# Tuning a nanobody against CcmA

The target is cell shape determination protein CcmA from unclassified Desulfobacteraceae, possibly one domain of it.

Target sequence: MSKKKESKNLSIIDSDLKIEGKLESKGRLVIKGTVRGSIIGETIIIAEGGNVCSDAQVASITIGGSFEGDITASNELIILSTGKCSGKASCKDLVVENGGVLNADVTW

Starting nanobody, numbered sequentially: QVQLQESGGGLVQAGGSLRLSCAASGSLFNVLRVGWYRQAPGKQRELVAAILSSGMLNYANSVKGRFTISRDNAANTVYLQMNSLKPEDTAVYYCNVLIKVGAYEFESYWGQGTQVTVSS

Predicted starting complex, target first:
Amino acid sequence: MSKKKESKNLSIIDSDLKIEGKLESKGRLVIKGTVRGSIIGETIIIAEGGNVCSDAQVASITIGGSFEGDITASNELIILSTGKCSGKASCKDLVVENGGVLNADVTW
Amino acid sequence: QVQLQESGGGLVQAGGSLRLSCAASGSLFNVLRVGWYRQAPGKQRELVAAILSSGMLNYANSVKGRFTISRDNAANTVYLQMNSLKPEDTAVYYCNVLIKVGAYEFESYWGQGTQVTVSS
Repeated sequence: MSKKKESKNLSIIDSDLKIEGKLESKGRLVIKGTVRGSIIGETIIIAEGGNVCSDAQVASITIGGSFEGDITASNELIILSTGKCSGKASCKDLVVENGGVLNADVTW
Repeated sequence: QVQLQESGGGLVQAGGSLRLSCAASGSLFNVLRVGWYRQAPGKQRELVAAILSSGMLNYANSVKGRFTISRDNAANTVYLQMNSLKPEDTAVYYCNVLIKVGAYEFESYWGQGTQVTVSS
């Protein structure tokens, strides 16, 4: 059994954007830039080069860049080979690709 | 596309053992996680054991010391050895593979499941 890719909207915070505040997304959000504050979302991707310092409440989050703060992921937390995650994390499933860095207190 | 076929389930008395197998067909490139999940009636599907691409093994607390996950790459097969089985281990057991298909794109493949029933 395989799941189709979510067909909801795609939002992109490109590399030259710096955002401080509250982000809420119901679709797929790709962060290549800098975000500080809070995130409530569904599918969050921190691309390589992305820099996020926040409290995040999400369904799934993939970290290819840098994250610091608190994550509550109701589904998956995935840390890619280029990813770095610090702080606290709560998730149902954890994936750390070889080379990924996880310096977080993790509960699941 | 990957297809997964579980086998080895059945009825066993408490304290007994079973070995589940998950044979994979198709290409298994860029696998991030391969593992076993279970779902008892009226409950959410939960992780039992997984092998991550880093080599790390992850077990649910309820099965640590009793269950062992392993894989045979030559046979393209993942195993779950279940010892000291308890009635609360009764569930449908599913094999799952998570594959990276792009830089930030993943596909998850599930088997059809195999029933494990542990009687007291």

All structures and binding outcomes here are computed predictions, with no measurements behind them.

## L32M/Y104W

Problem: Binder Leu32, in CDR1, rests against target Val95 and Glu97. Binder Tyr104, in CDR3, touches target Ile45, Ala47 and Leu80 and hydrogen-bonds with Arg28 and Glu48. Does L32M/Y104W make binding worse or better?

Solution: Much worse, the prediction says, so the start remains the working design. No reliable pose emerges. Tryptophan is bulkier and lacks tyrosine's hydroxyl, but either replacement could be responsible.

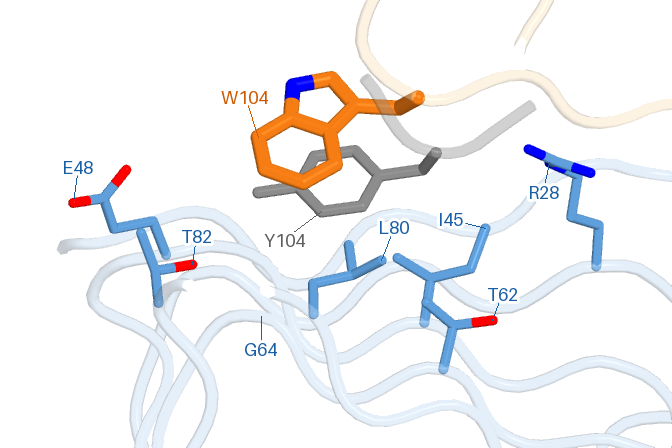
Y104W overlaid on the earlier pose near target Ile45, Glu48 and Leu80 (old side chain gray, new orange, target blue). The close-ups each come from a single predicted structure, whose polar contacts are dashed; some don't hold up in repeat predictions, and the text doesn't count them.

## L32I/Y109N

Problem: Binder Leu32 contacts target Val95 and Glu97, while Tyr109 in CDR3 has no steady partner. How would you characterise L32I/Y109N?

Solution: Severely impaired predicted binding, with no dependable pose. Isoleucine's earlier branching may fit poorly, or Tyr109 may support its own loop.

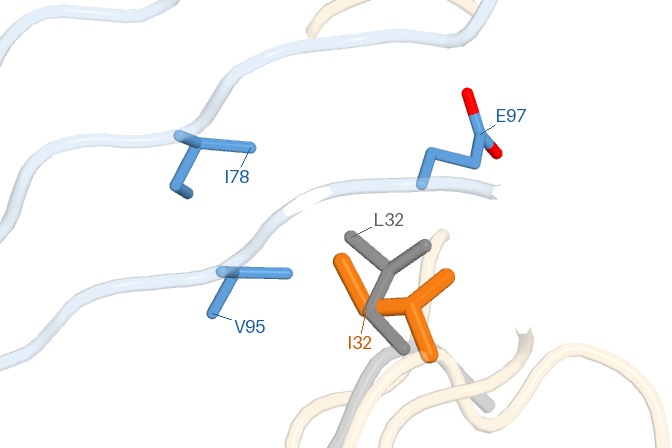
L32I near target Val95 and Glu97.

## R33H/Y104I/F106L

Problem: Binder Arg33 touches target Val95 and forms salt bridges with Glu76 and Asp93. Binder Tyr104 and Phe106 cover target Ile45, Ala47, Thr62, Ile78 and Leu80. How do you rate R33H/Y104I/F106L?

Solution: Very harmful, by prediction. The complex cannot be placed confidently. Short, mostly neutral histidine probably cannot replace arginine's bridges, and two aromatic rings go too.

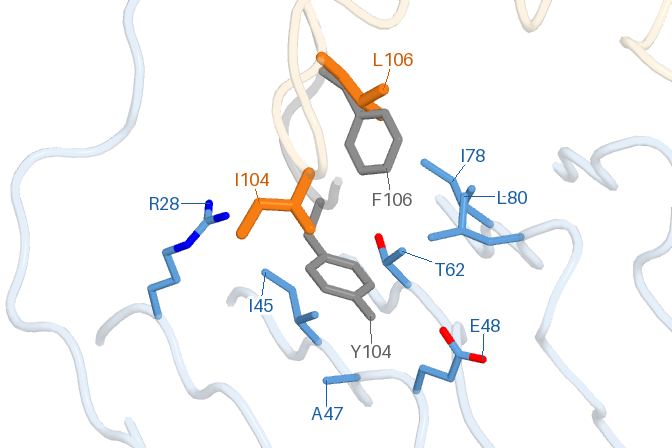
Y104I/F106L overlaid on the earlier pose near target Ile45, Ile78 and Leu80.

## L32V/S53D/S54V

Problem: Binder Leu32 meets target Val95 and Glu97; Ser53 and Ser54, in CDR2, graze the target's Val96–Asn98 stretch. Is the binder improved by L32V/S53D/S54V?

Solution: It appears not; predicted binding worsens sharply, and the pose is uncertain. Valine shortens position 32, and aspartate may be repelled by target Glu97.

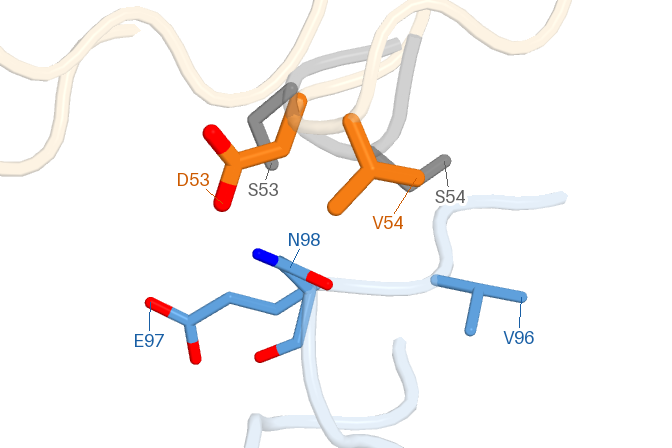
S53D/S54V overlaid on the earlier pose near target Val96, Glu97 and Asn98.

## L32Q/S54G

Problem: Binder Leu32 lies against target Val95 and Glu97, and Ser54 skims target Val96 and Asn98. Where does L32Q/S54G land relative to the working design?

Solution: Far below it in predicted binding, without a trustworthy pose. Polar glutamine may suit target Val95 poorly, and glycine may loosen CDR2.

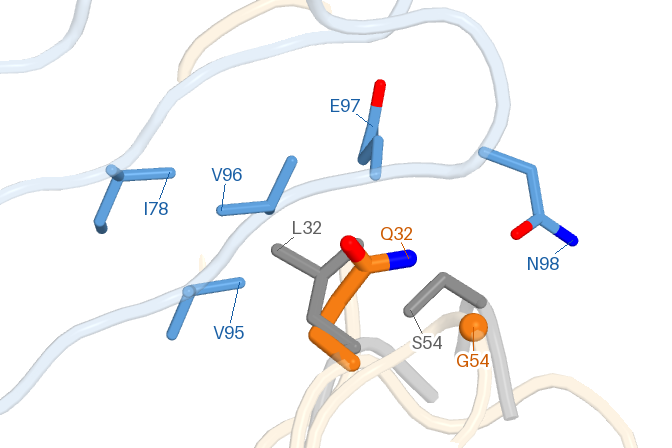
L32Q/S54G near target Val95, Glu97 and Asn98.

## L52V/S54N

Problem: In CDR2, binder Leu52 only brushes target Leu94, Val95 and Val96, as Ser54 does Val96 and Asn98. Imagine L52V/S54N: how would affinity compare?

Solution: Higher predicted affinity, making this the working design. Binder Val52 settles against target Val95 and Val96, and Asn54 against Val96. Together they probably seat CDR2 closer to that strand.

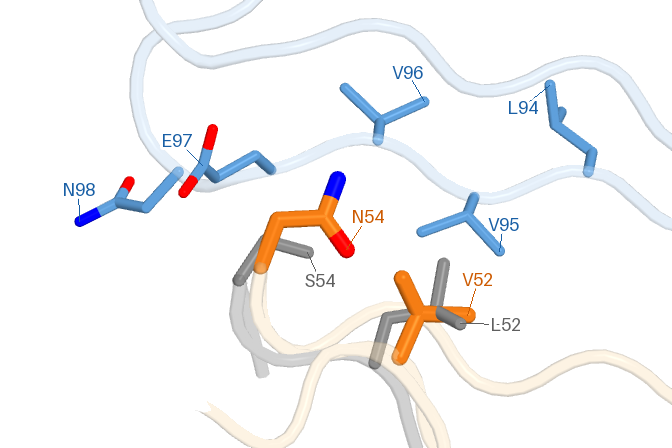
L52V/S54N near target Val95 and Val96.

## V52N/K100R

Problem: Binder Val52 contacts target Val95 and Val96; Lys100 in CDR3 pairs with target Glu97. Does V52N/K100R make binding worse or better?

Solution: Better, the prediction says, and both replacements carry forward. Binder Asn52 keeps both contacts and hydrogen-bonds to target Val96's backbone, while Arg100 keeps the salt bridge and reaches target Leu80.

Binder Ser53 gains a bond to target Asn98's backbone, Asn54 meets Asn98, and Met56 meets Val96. These gains seem to outweigh losing binder Gln44's bond to target Lys92 and Tyr37's packing against target Asp93.

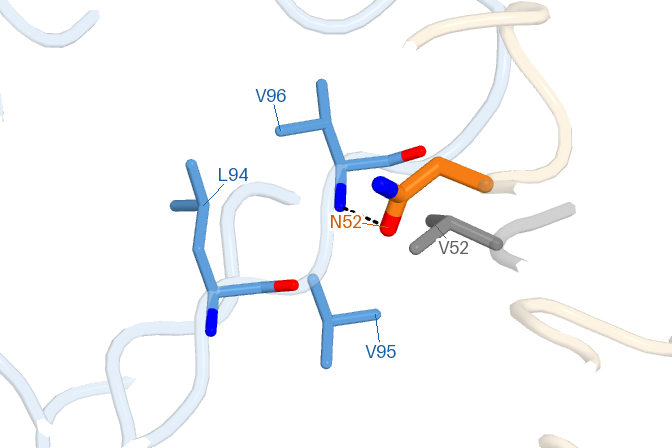
V52N near target Leu94, Val95 and Val96.

## N54G/Y104D

Problem: Binder Asn54 touches target Val96 and Asn98; Tyr104 covers target Ile45, Ala47 and Leu80 and bonds to Glu48's backbone. How would you characterise N54G/Y104D?

Solution: Greatly impaired predicted binding, with no credible pose. Glycine removes a contacting side chain, and aspartate probably suits a nonpolar patch beside a glutamate badly.

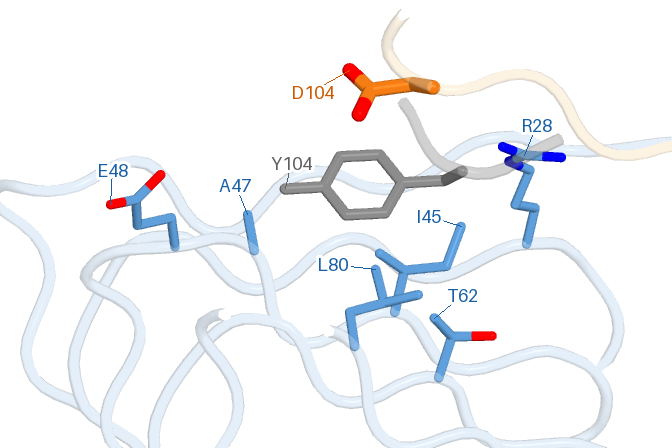
Y104D overlaid on the earlier pose near target Ile45, Glu48 and Leu80.

## N52F/N54S/E105D

Problem: Binder Asn52 bonds to target Val96's backbone, Asn54 touches target Val96 and Asn98, and Glu105 pairs with target Arg28. How do you rate N52F/N54S/E105D?

Solution: Very harmful, by prediction. Binder Asp105 keeps the salt bridge, but Phe52 contacts target Leu94 and Val95 without the backbone bond, and Ser54 hardly reaches its partners. A looser CDR2 is the likely cause.

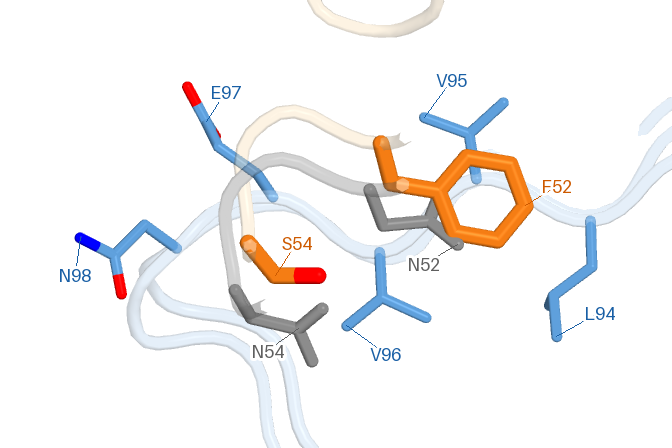
N52F/N54S near target Leu94, Val96 and Asn98.

## N54W/E105W

Problem: Binder Asn54 sits against target Val96 and Asn98, and Glu105 bridges to target Arg28. Is the binder improved by N54W/E105W?

Solution: It appears not; predicted binding falls steeply, and no pose is convincing. Tryptophan cannot form the salt bridge and may crowd either site.

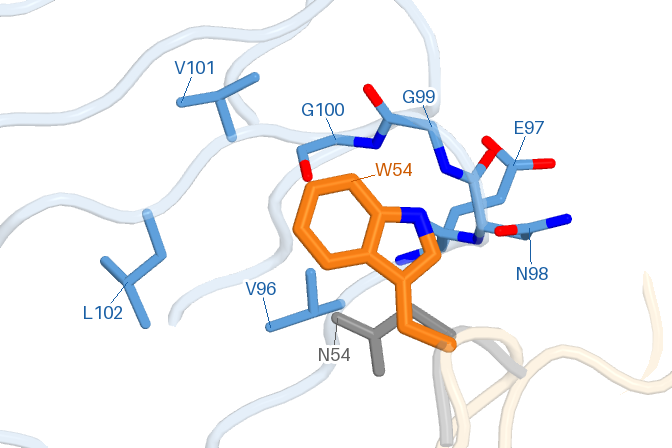
N54W overlaid on the earlier pose near target Val96, Asn98 and Gly100.

## R33N/N52W/R100L

Problem: Binder Arg33 and Arg100 pair with target Asp93 and Glu97 respectively, and Asn52 bonds to target Val96. Where does R33N/N52W/R100L land?

Solution: Far below the working design in predicted binding. The pose is unresolved, plausibly because two charges complementing the acidic target vanish along with Asn52's amide.

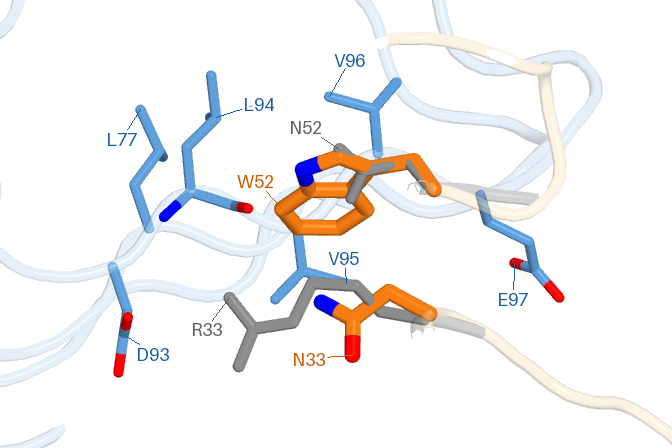
R33N/N52W overlaid on the earlier pose near target Asp93 and Val96.

## N52T/A103E

Problem: Binder Asn52 holds target Val95 and Val96, while Ala103 in CDR3 grazes target Leu80. Imagine N52T/A103E: how would affinity compare?

Solution: Lower predicted affinity. Binder Thr52 retains only target Val95, and Glu103 still just grazes Leu80. Threonine may be too short to bond with target Val96, and a new backbone bond there from binder Asn54 seems not to compensate.

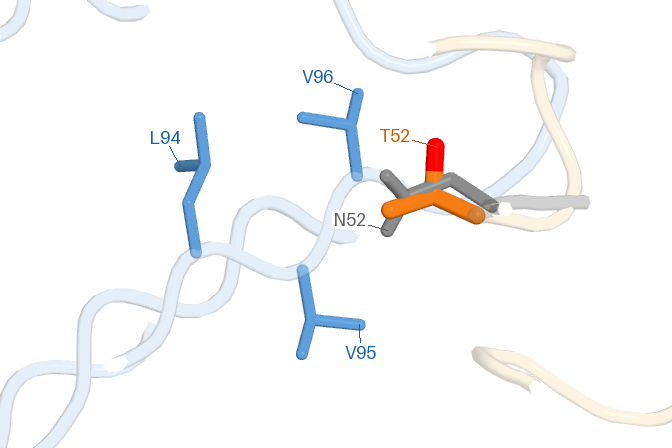
N52T near target Val95 and Val96.

## N52I/N54R

Problem: Binder Asn52 bonds to target Val96's backbone, and Asn54 touches target Val96 and Asn98. Does N52I/N54R make binding worse or better?

Solution: Much worse, the prediction says. Binder Arg54 spans target Val96 to Asn98 and bonds to Gly100's backbone, and binder Asn58 bonds to target Trp108. Yet Ile52 shifts to target Leu94 and Val95, and binder residues 52 and 53 lose their backbone partners, which may matter more.

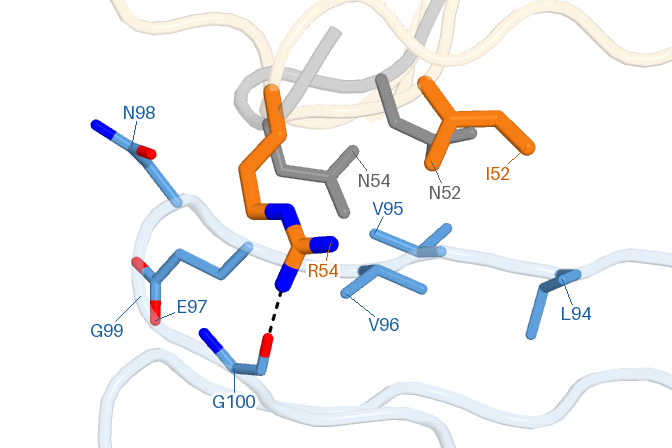
N52I/N54R near target Val95, Val96 and Gly100.

## L32Y/F106G

Problem: Binder Leu32 contacts target Val95 and Glu97; Phe106 covers target Thr62, Ile78 and Leu80. How would you characterise L32Y/F106G?

Solution: Severely impaired predicted binding, with no settled pose. Tyrosine may crowd position 32, while glycine probably leaves a nonpolar patch bare.

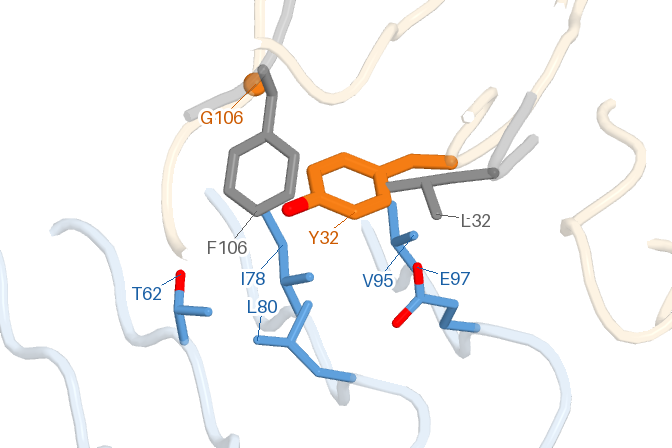
L32Y/F106G near target Ile78, Leu80 and Val95.

## N58L/Y104R/F106L

Problem: Binder Asn58, in CDR2, touches target Trp108; Tyr104 and Phe106 cover the patch around target Ile45, Ile78 and Leu80. How do you rate N58L/Y104R/F106L?

Solution: Very harmful, by prediction, and the pose is unreliable. Charged arginine seems a poor substitute for tyrosine's ring, though its effect is not isolated.

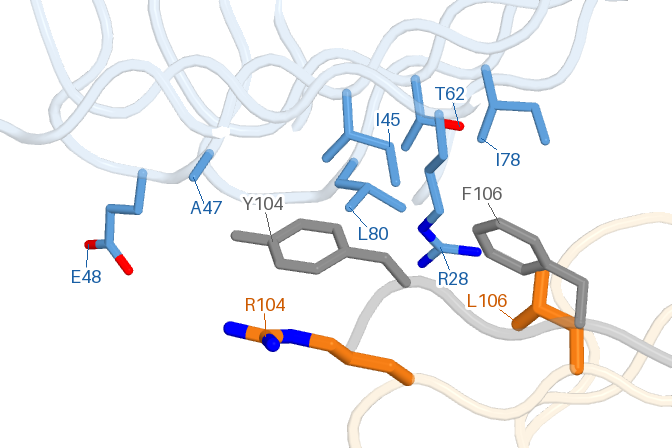
Y104R/F106L overlaid on the earlier pose near target Ile45, Ile78 and Leu80.

## S53A/R100Y/F106L

Problem: Binder Ser53 bonds to target Asn98's backbone, Arg100 pairs with target Glu97, and Phe106 covers target Thr62, Ile78 and Leu80. Is the binder improved by S53A/R100Y/F106L?

Solution: It appears not; predicted binding drops sharply, leaving no dependable pose. Losing both serine's hydroxyl and arginine's charge could explain it.

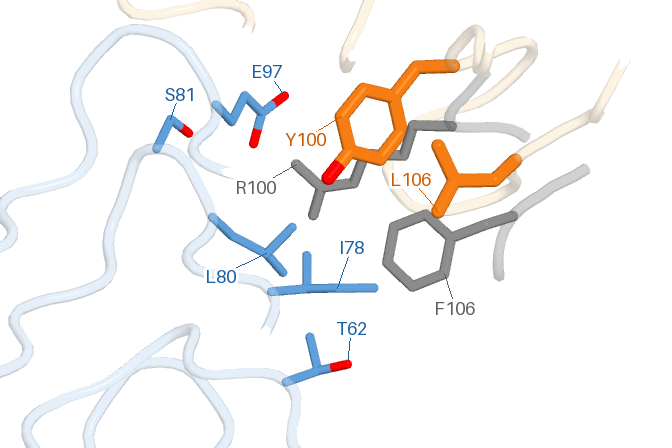
R100Y/F106L overlaid on the earlier pose near target Leu80 and Glu97.

## N58L/L98Y/F106I

Problem: Binder Asn58 touches target Trp108, Leu98 in CDR3 touches target Val95, and Phe106 covers target Thr62, Ile78 and Leu80. Where does N58L/L98Y/F106I land?

Solution: Far above the working design in predicted binding, so it takes over. Binder Tyr98 lies against target Glu76, Asp93 and Val95 and hydrogen-bonds to Asp93. Leu58 offers target Trp108 a nonpolar partner, while Ile106 keeps only target Ile78. Binder Asn52 adds a bond to target Leu94's backbone, and Arg33 nestles against Asp93. Tyrosine's reach is a plausible contributor, but the three replacements share the credit.

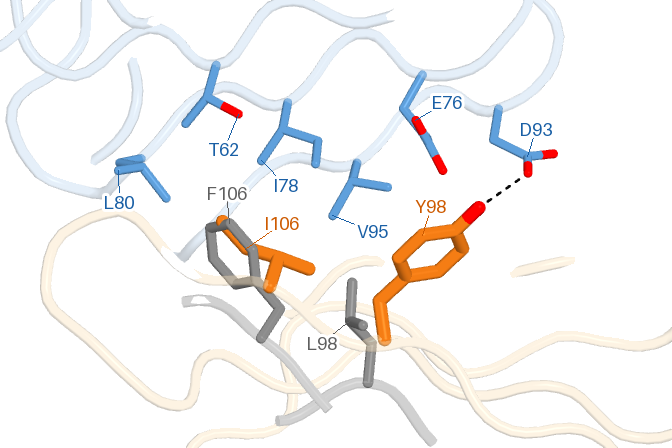
L98Y/F106I near target Glu76, Ile78, Asp93 and Val95.

## What CcmA wants from a binder

The best design carries L52N/S54N/N58L/L98Y/K100R/F106I, with a confidently modelled interface and far better predicted binding than the start.

Final sequence: QVQLQESGGGLVQAGGSLRLSCAASGSLFNVLRVGWYRQAPGKQRELVAAINSNGMLLYANSVKGRFTISRDNAANTVYLQMNSLKPEDTAVYYCNVYIRVGAYEIESYWGQGTQVTVSS

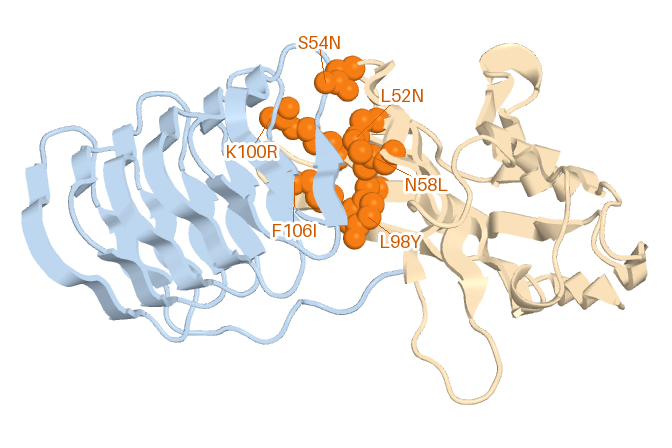
The final complex, target pale blue and binder pale orange, with side chains changed from the start as orange spheres.

The predictions favor a binder that follows the target's Asp93–Asn98 stretch. Binder Arg33 and Arg100 supply positive charge for target Asp93 and Glu97, and Tyr37 and Tyr98 hydrogen-bond to Asp93. Small polar side chains suit CDR2, where Asn52 and Ser53 bond to the target backbone and Asn54 fits alongside.

They also favor nonpolar cover: binder Leu32 against target Val95, Leu47 and Leu58 against target Trp108, Ile106 against target Ile78, and Tyr104's ring over target Ile45, Ala47 and Leu80.

They disfavor bulk at binder positions 52 and 54, losing the charge at 33 or 100, and replacing Leu32 or Tyr104. Every variant combines replacements, so each single-position preference remains an inference.